# Binding a strand and its neighboring loops on a PKD domain-containing protein

An exposed strand offers backbone groups that a binder must win away from water, while the loops beside it mix oily, polar and charged side chains. Matching both surfaces at once is the problem posed by this site on a PKD domain-containing protein from an Actinomycetes bacterium. All structures and binding outcomes here are computed predictions, with no measurements behind them.

Target sequence: MLRSPDDIARTARDSFIELLPRAQPSYQPANGALVNLPAIFAANEPTEVGPIYRTLSGYRVRITASAQWRWRFGDGQSLVTASPGGRYPNTSVRHTYLNARSRTVRLTTSWTGEFSVDGQGPFLIAGGPIRLGSSLAVKVRPATAQLIASN

Starting 65-residue minibinder: MKEKEFKVEIIFENGEPVIVLGVKIGDHNYLYKLNPGSYSKEDLEEVKEIVSDELIKQVLDQLGV

The binder's third strand, residues 28 to 34, pairs with target Q146 to N151. A loop then leads into its first helix, which lies across target Q28, P29, L37, P38 and Y88. Target residues are always labelled as such; all others belong to the binder. Each mutant is made from the current lead, the best design so far, and compared with it.

## The pairing strand and the helix face

The first mutant combines Y32F and E49Q. Y32 rests against target A145, Q146 and L147, and helix residue E49 hydrogen-bonds to target Y88. In the prediction, the pair seems to help binding, and it becomes the current lead. F32 still meets target Q146 and L147, Q49 touches target Y88 without the hydrogen bond, and binder L34 gains target L37. Neither the hydroxyl nor the charge appears essential.

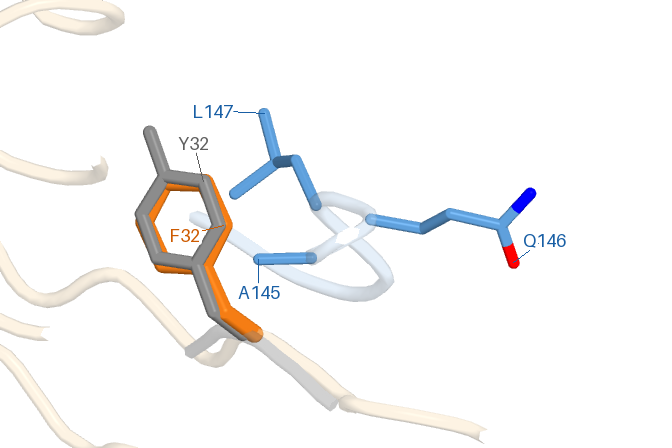
Y32F beside target A145, Q146 and L147, with the old side chain gray, the new one orange and target residues blue. Each close-up shows one of several predicted models, with close polar atoms joined by dashes; the text follows the consensus of the predictions, so the two can differ.

Next come H28N and I50A. H28 hydrogen-bonds to the backbone of target N151, while I50 sits among target Q28, P29, I40 and Y88. The swaps are predicted to destabilize the complex severely. No reliable pose emerges, but alanine plausibly leaves a gap in that largely nonpolar patch.

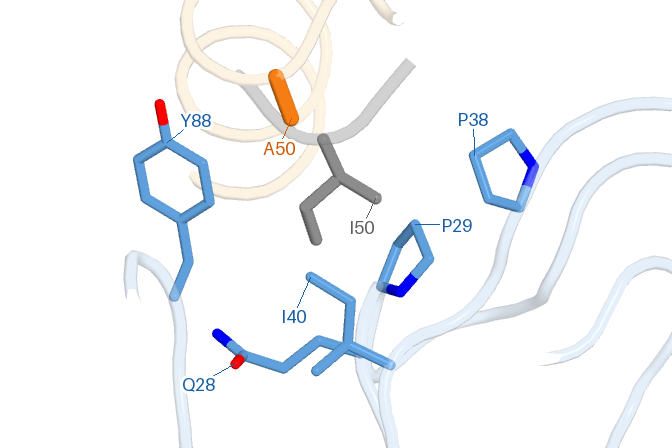
I50A laid onto the earlier pose, among target Q28, P29, P38, I40 and Y88.

F32A removes the ring lying on target Q146 and L147, and N35Q lengthens a loop residue that grazes target P142 and T144. This binder is expected to bind far more weakly than the current lead. Q35 gains a backbone hydrogen bond to target T144, but A32 hardly reaches the strand, and Y30 loses target L147. Lost packing probably outweighs the new bond.

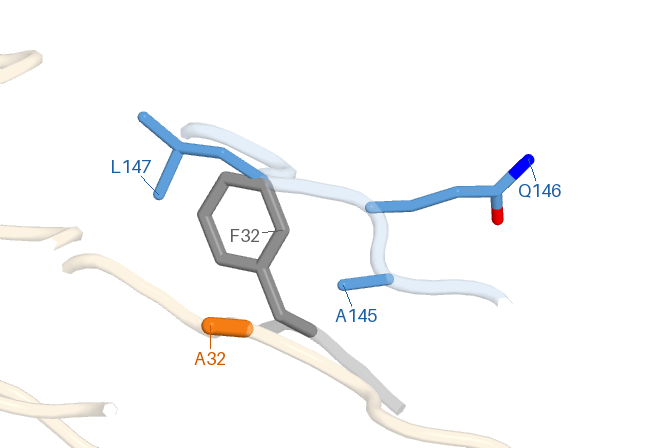
F32A opposite target A145, Q146 and L147.

Y39W is paired with E46D. Loop residue Y39 touches target N31, L34 and R141 and bonds to the backbone of target G32. E46 hydrogen-bonds to target Q28 and A30 and forms a salt bridge with target R87. The mutant is a much weaker predicted hit, with no dependable placement. Tryptophan may crowd the loop, or aspartate may fall short of glutamate's partners.

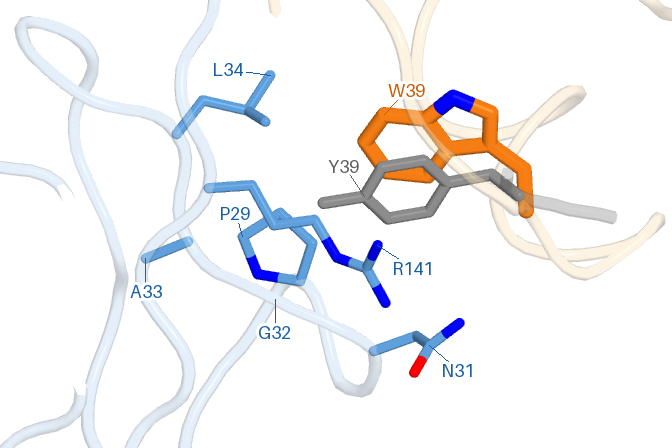
Y39W laid onto the earlier pose, near target N31, G32, L34 and R141.

N29E alters a residue bonded to target N151 through both backbone and side chain; L55F enlarges one that skims target L37 and A145. Together they greatly hinder modelled binding. E29 keeps only the backbone bonds, H28 loses its bond to target N151, and F55 adds little. A loosened strand end is a possible cause.

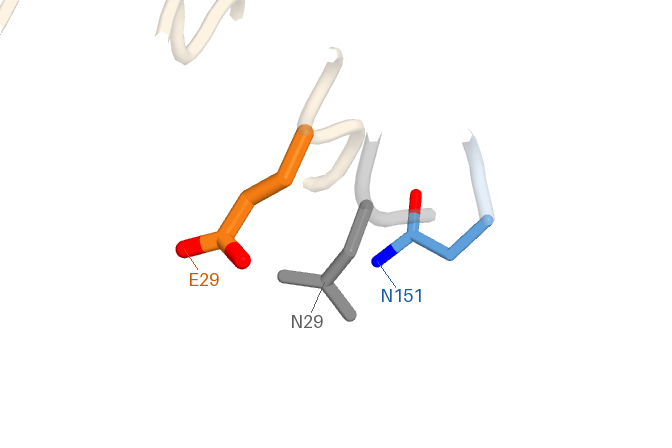
N29E beside target N151.

Y30L and S38W change a strand residue lying against target L147 and S150 and a loop residue just brushing target R141. The prediction suggests that they hurt binding badly. With no trustworthy pose, lost aromatic surface and excess loop bulk both remain candidate explanations.

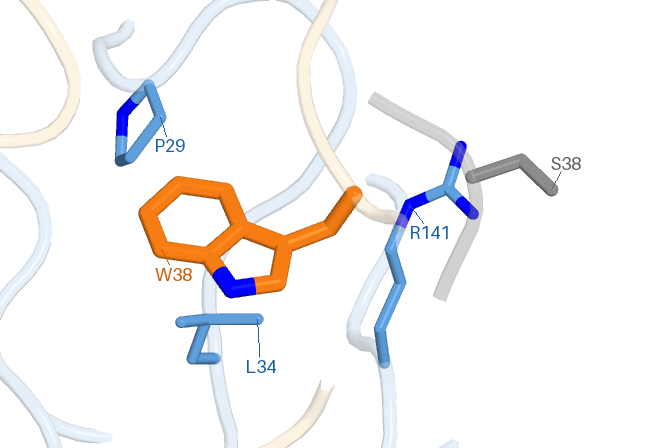
S38W laid onto the earlier pose, near target P29, L34 and R141.

E46M and V47Q are neighbors on the helix, where E46 makes its polar links to target Q28, A30 and R87 and V47 touches target P29. The computed complex is strongly destabilized. M46 lies against target Q28, P29, I40 and Y88, Q47 makes only glancing contact, and I50 loses target Q28 and P29. The new packing apparently cannot make up for the lost interactions.

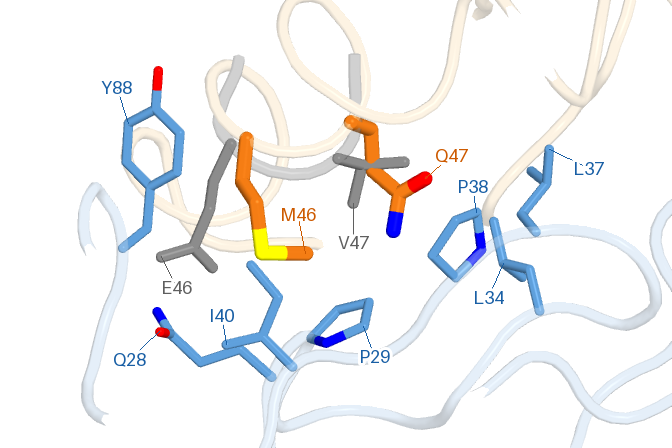
E46M and V47Q near target Q28, P29, I40 and Y88, with the old binder laid onto the new pose.

## The middle of the strand and the surface around target R141

F32Y restores the hydroxyl on the ring beside target Q146 and L147. K33M accompanies it, at a residue that pairs with the backbone of target Q146 and leans on target I148. This binder is predicted to bind more strongly and becomes the current lead. M33 keeps those contacts, Y32 adds target A145, and the G37 backbone bonds to target R141. Uncharged methionine may suit the oily target I148, though neither swap is tested alone.

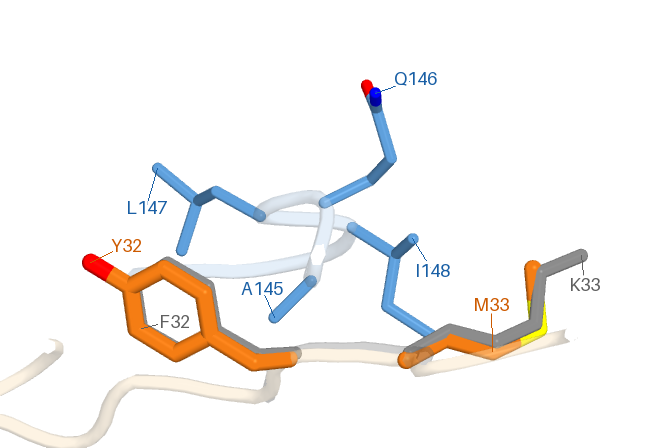
F32Y and K33M along target A145 to I148.

Y39E replaces the ring that meets target N31, L34 and R141, and Q49E restores the acid beside target Y88. The result is a stronger predicted hit, and both swaps are carried forward. E39 has no steady partner and E49 still touches target Y88, but D43 gains a salt bridge to target R141 and binder L34 reaches target L34. Removing the ring may let its neighbors settle closer.

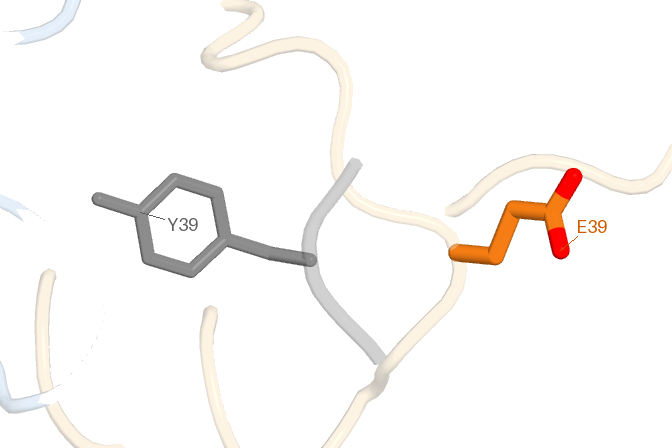
Y39E, with the old binder laid onto the new pose and no target residue near enough to draw.

N35F and V47W put aromatic rings where N35 grazes target A143 and V47 fits against target P29 and L34. For this binder, they sharply hinder predicted binding. No convincing pose results, perhaps because tryptophan overfills the space that valine occupies.

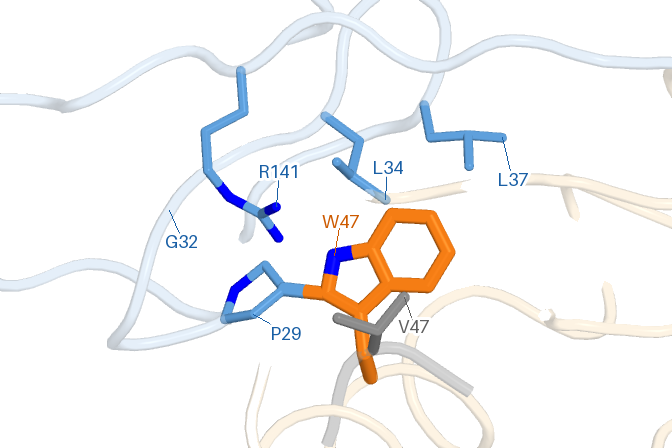
V47W near target P29, L34, L37 and R141.

L31E comes with E46P. L31 pairs with the backbone of target I148 and A149, while E46 bonds to target Q28 and A30. In the model, the pair seems to hurt binding. E31 keeps the pairing, but P46 touches only target Y88, and the D43 salt bridge disappears. Proline cannot make glutamate's hydrogen bonds and may also distort the helix.

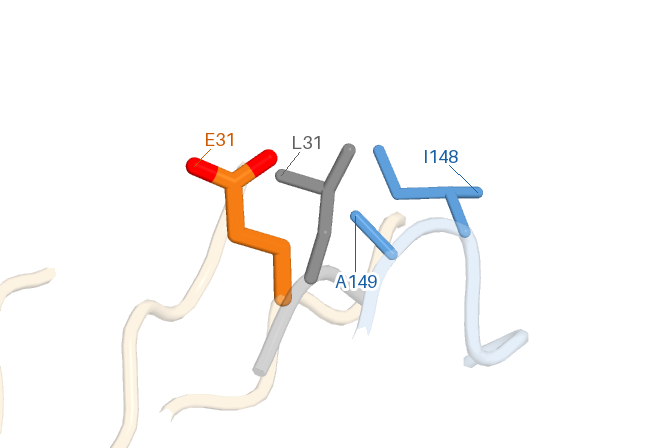
L31E opposite target I148 and A149.

H28G removes the side chain bonded to target N151, and D43Q neutralizes the acid that touches target N31 and pairs with target R141. The predicted outcome is a greatly destabilized complex. The binder cannot be placed reliably, possibly because polar anchors are weakened on both strand and helix.

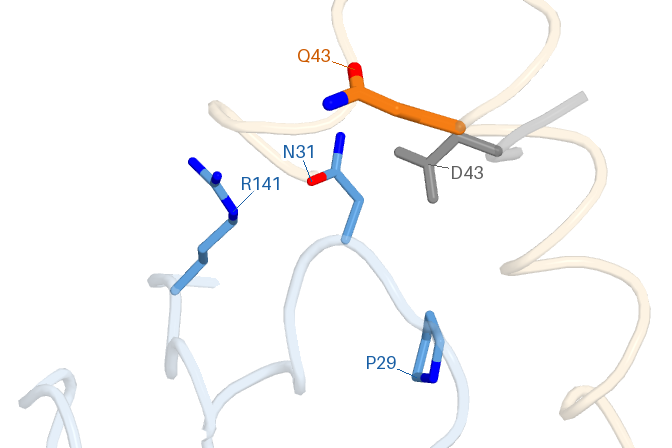
D43Q near target P29, N31 and R141.

## The connecting loop and the contacts on either side

N35V and P36A change the loop where N35 skims target A143 and P36 rests on target R141. This binder is expected to bind about as strongly as the current lead, which is retained. V35 gains a backbone bond to target T144 and touches target Q146, and A36 meets target A143. Binder L34 loses target A143 and T144, so gains and losses may cancel.

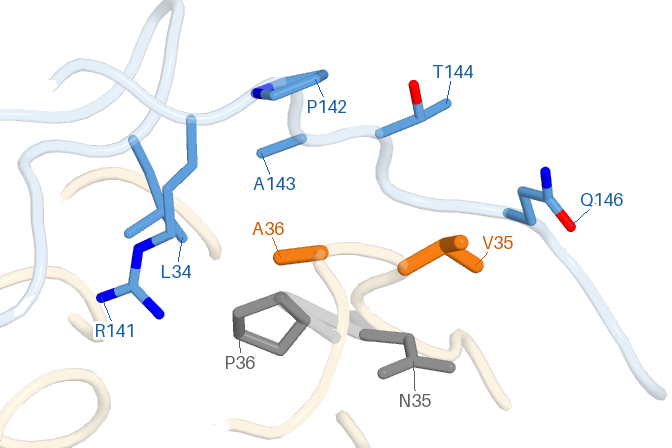
N35V and P36A near target L34, R141, A143, T144 and Q146.

Y32V removes the ring against target Q146 and L147, while E54K reverses the charge of a helix residue lying on target L37 and P38. This is a far weaker predicted hit, without a credible pose. It echoes the F32A mutant in suggesting a need for the ring, although the charge reversal could also contribute.

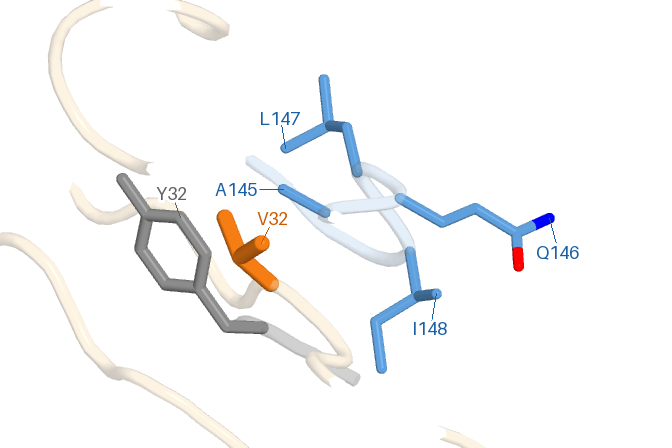
Y32V opposite target A145 to I148.

N29E and D43Q are now combined, changing the partners of target N151 and R141 respectively. They hinder computed binding. E29 loses its side-chain bond, and Q43 touches target N31 but makes no salt bridge. E39 picks up target R141 instead, which apparently does not offset the losses, including binder L34's contact with target L34 and L37.

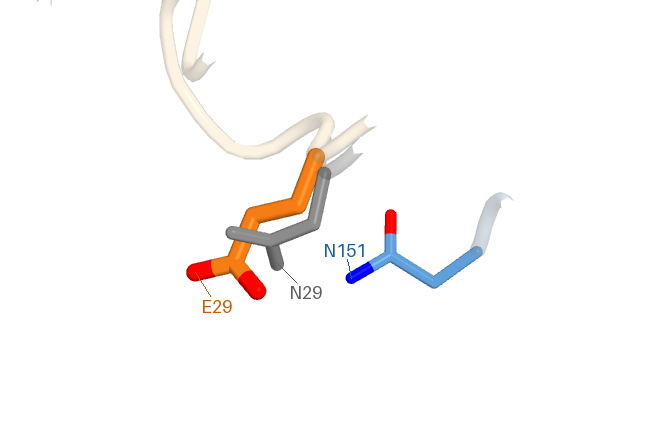
N29E next to target N151.

E49M and I50N change the acid beside target Y88 and the isoleucine nestled among target Q28, P29, I40 and Y88. The pair seems to hurt predicted binding severely. No pose is dependable, but as with the I50A mutant, a likely problem is the loss of a substantial nonpolar side chain at position 50.

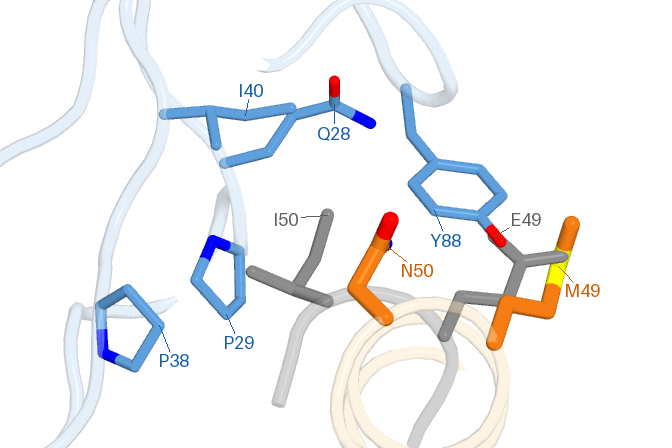
I50N and E49M laid onto the earlier pose, among target Q28, P29, I40 and Y88.

N29E is next paired with V47L, altering the bond to target N151 and the packing against target P29 and L34. The modelled complex is heavily destabilized. L47 keeps valine's partners, E29 again lacks the side-chain bond, and target R141 switches from D43 to E39. These modest changes do not explain the size of the drop.

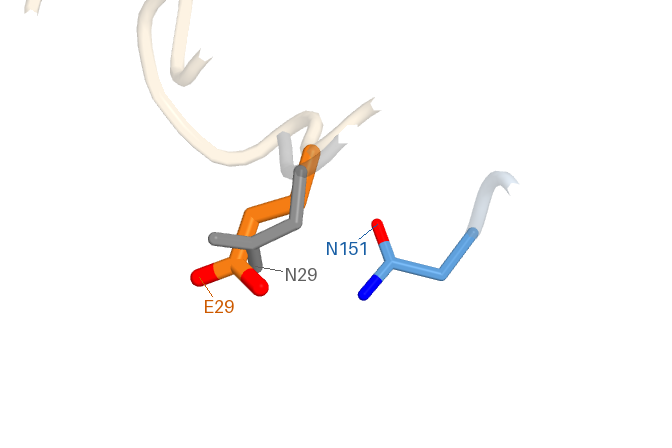
N29E with target N151.

Y32F trims the ring facing target Q146 and L147, and D43F replaces the acid beside target N31 and R141. This binder is predicted to bind far more weakly. F32 keeps its strand packing, but F43 finds no steady contact, the pose shifts, and binder L34 loses target L34, L37 and T144. Since an earlier lead carries F32, position 43 is the likelier cause, though it is not isolated.

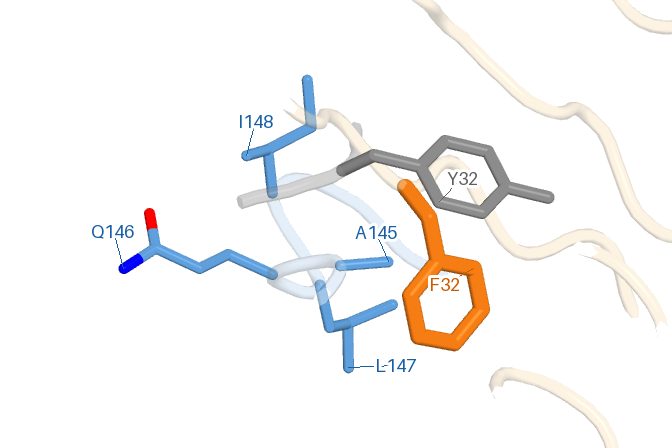
Y32F along target A145 to I148.

L31D puts an acid where leucine covers target I148, and D43Q changes the salt-bridge partner of target R141. The mutant is a much weaker predicted hit. D31 preserves the backbone pairing and Q43 bonds to target N31, but the salt bridge goes, as does the N29 side-chain bond to target N151. Aspartate's poor fit to strands and oily neighbors may add to the cost.

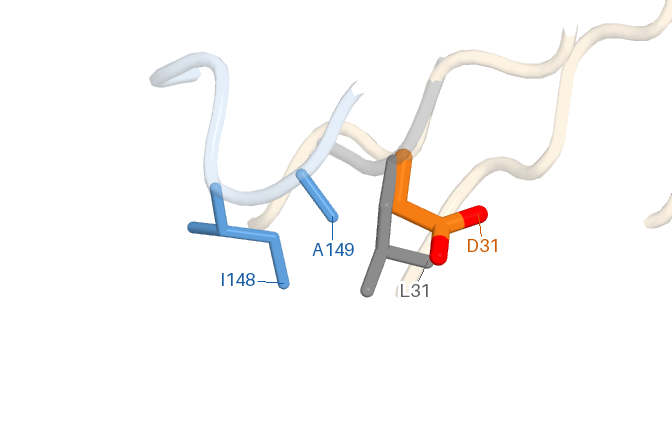
L31D opposite target I148 and A149.

## The whole interface

The best design is the lead produced by Y39E and Q49E. Positions 32 and 49 have returned to their original residues, so it differs from the start only by K33M and Y39E. Its predicted binding is far better than the starting design's, and its interface is modelled with confidence.

Final sequence: MKEKEFKVEIIFENGEPVIVLGVKIGDHNYLYMLNPGSESKEDLEEVKEIVSDELIKQVLDQLGV

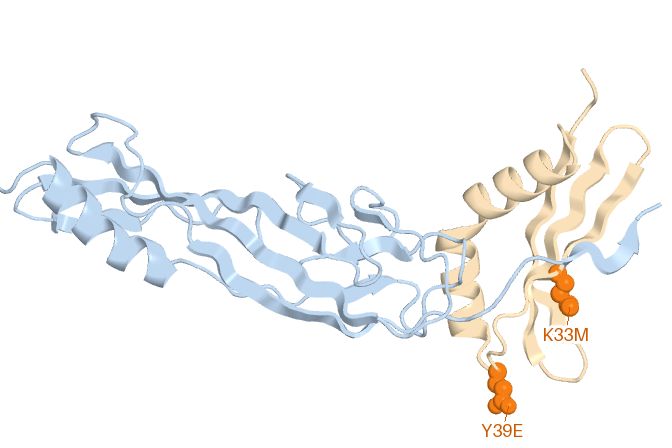
The final complex, with the target pale blue, the binder pale orange and the K33M and Y39E side chains as orange spheres.

Along target Q146 to N151, the predictions favor a strand paired through the backbone at positions 29, 31 and 33. They favor aromatic rings at 30 and 32, nonpolar side chains at 31, 33 and 34, and H28 and N29 as hydrogen-bonding partners for target N151.

On the helix, they favor D43 facing target R141, E46 reaching target Q28 and A30, compact V47 against target P29, and hydrophobic I50 beside target I40 and Y88. There appears to be more freedom at 35, 36, 39 and 49, although mutants with phenylalanine at 35 or tryptophan at 38 or 39 fare poorly.

Because the swaps all come in pairs, these preferences are inferences. Within that limit, the predictions argue against small residues at 32, small or polar ones at 50, added bulk at 47, acids at 29 or 31, and giving up the acids at 43 and 46.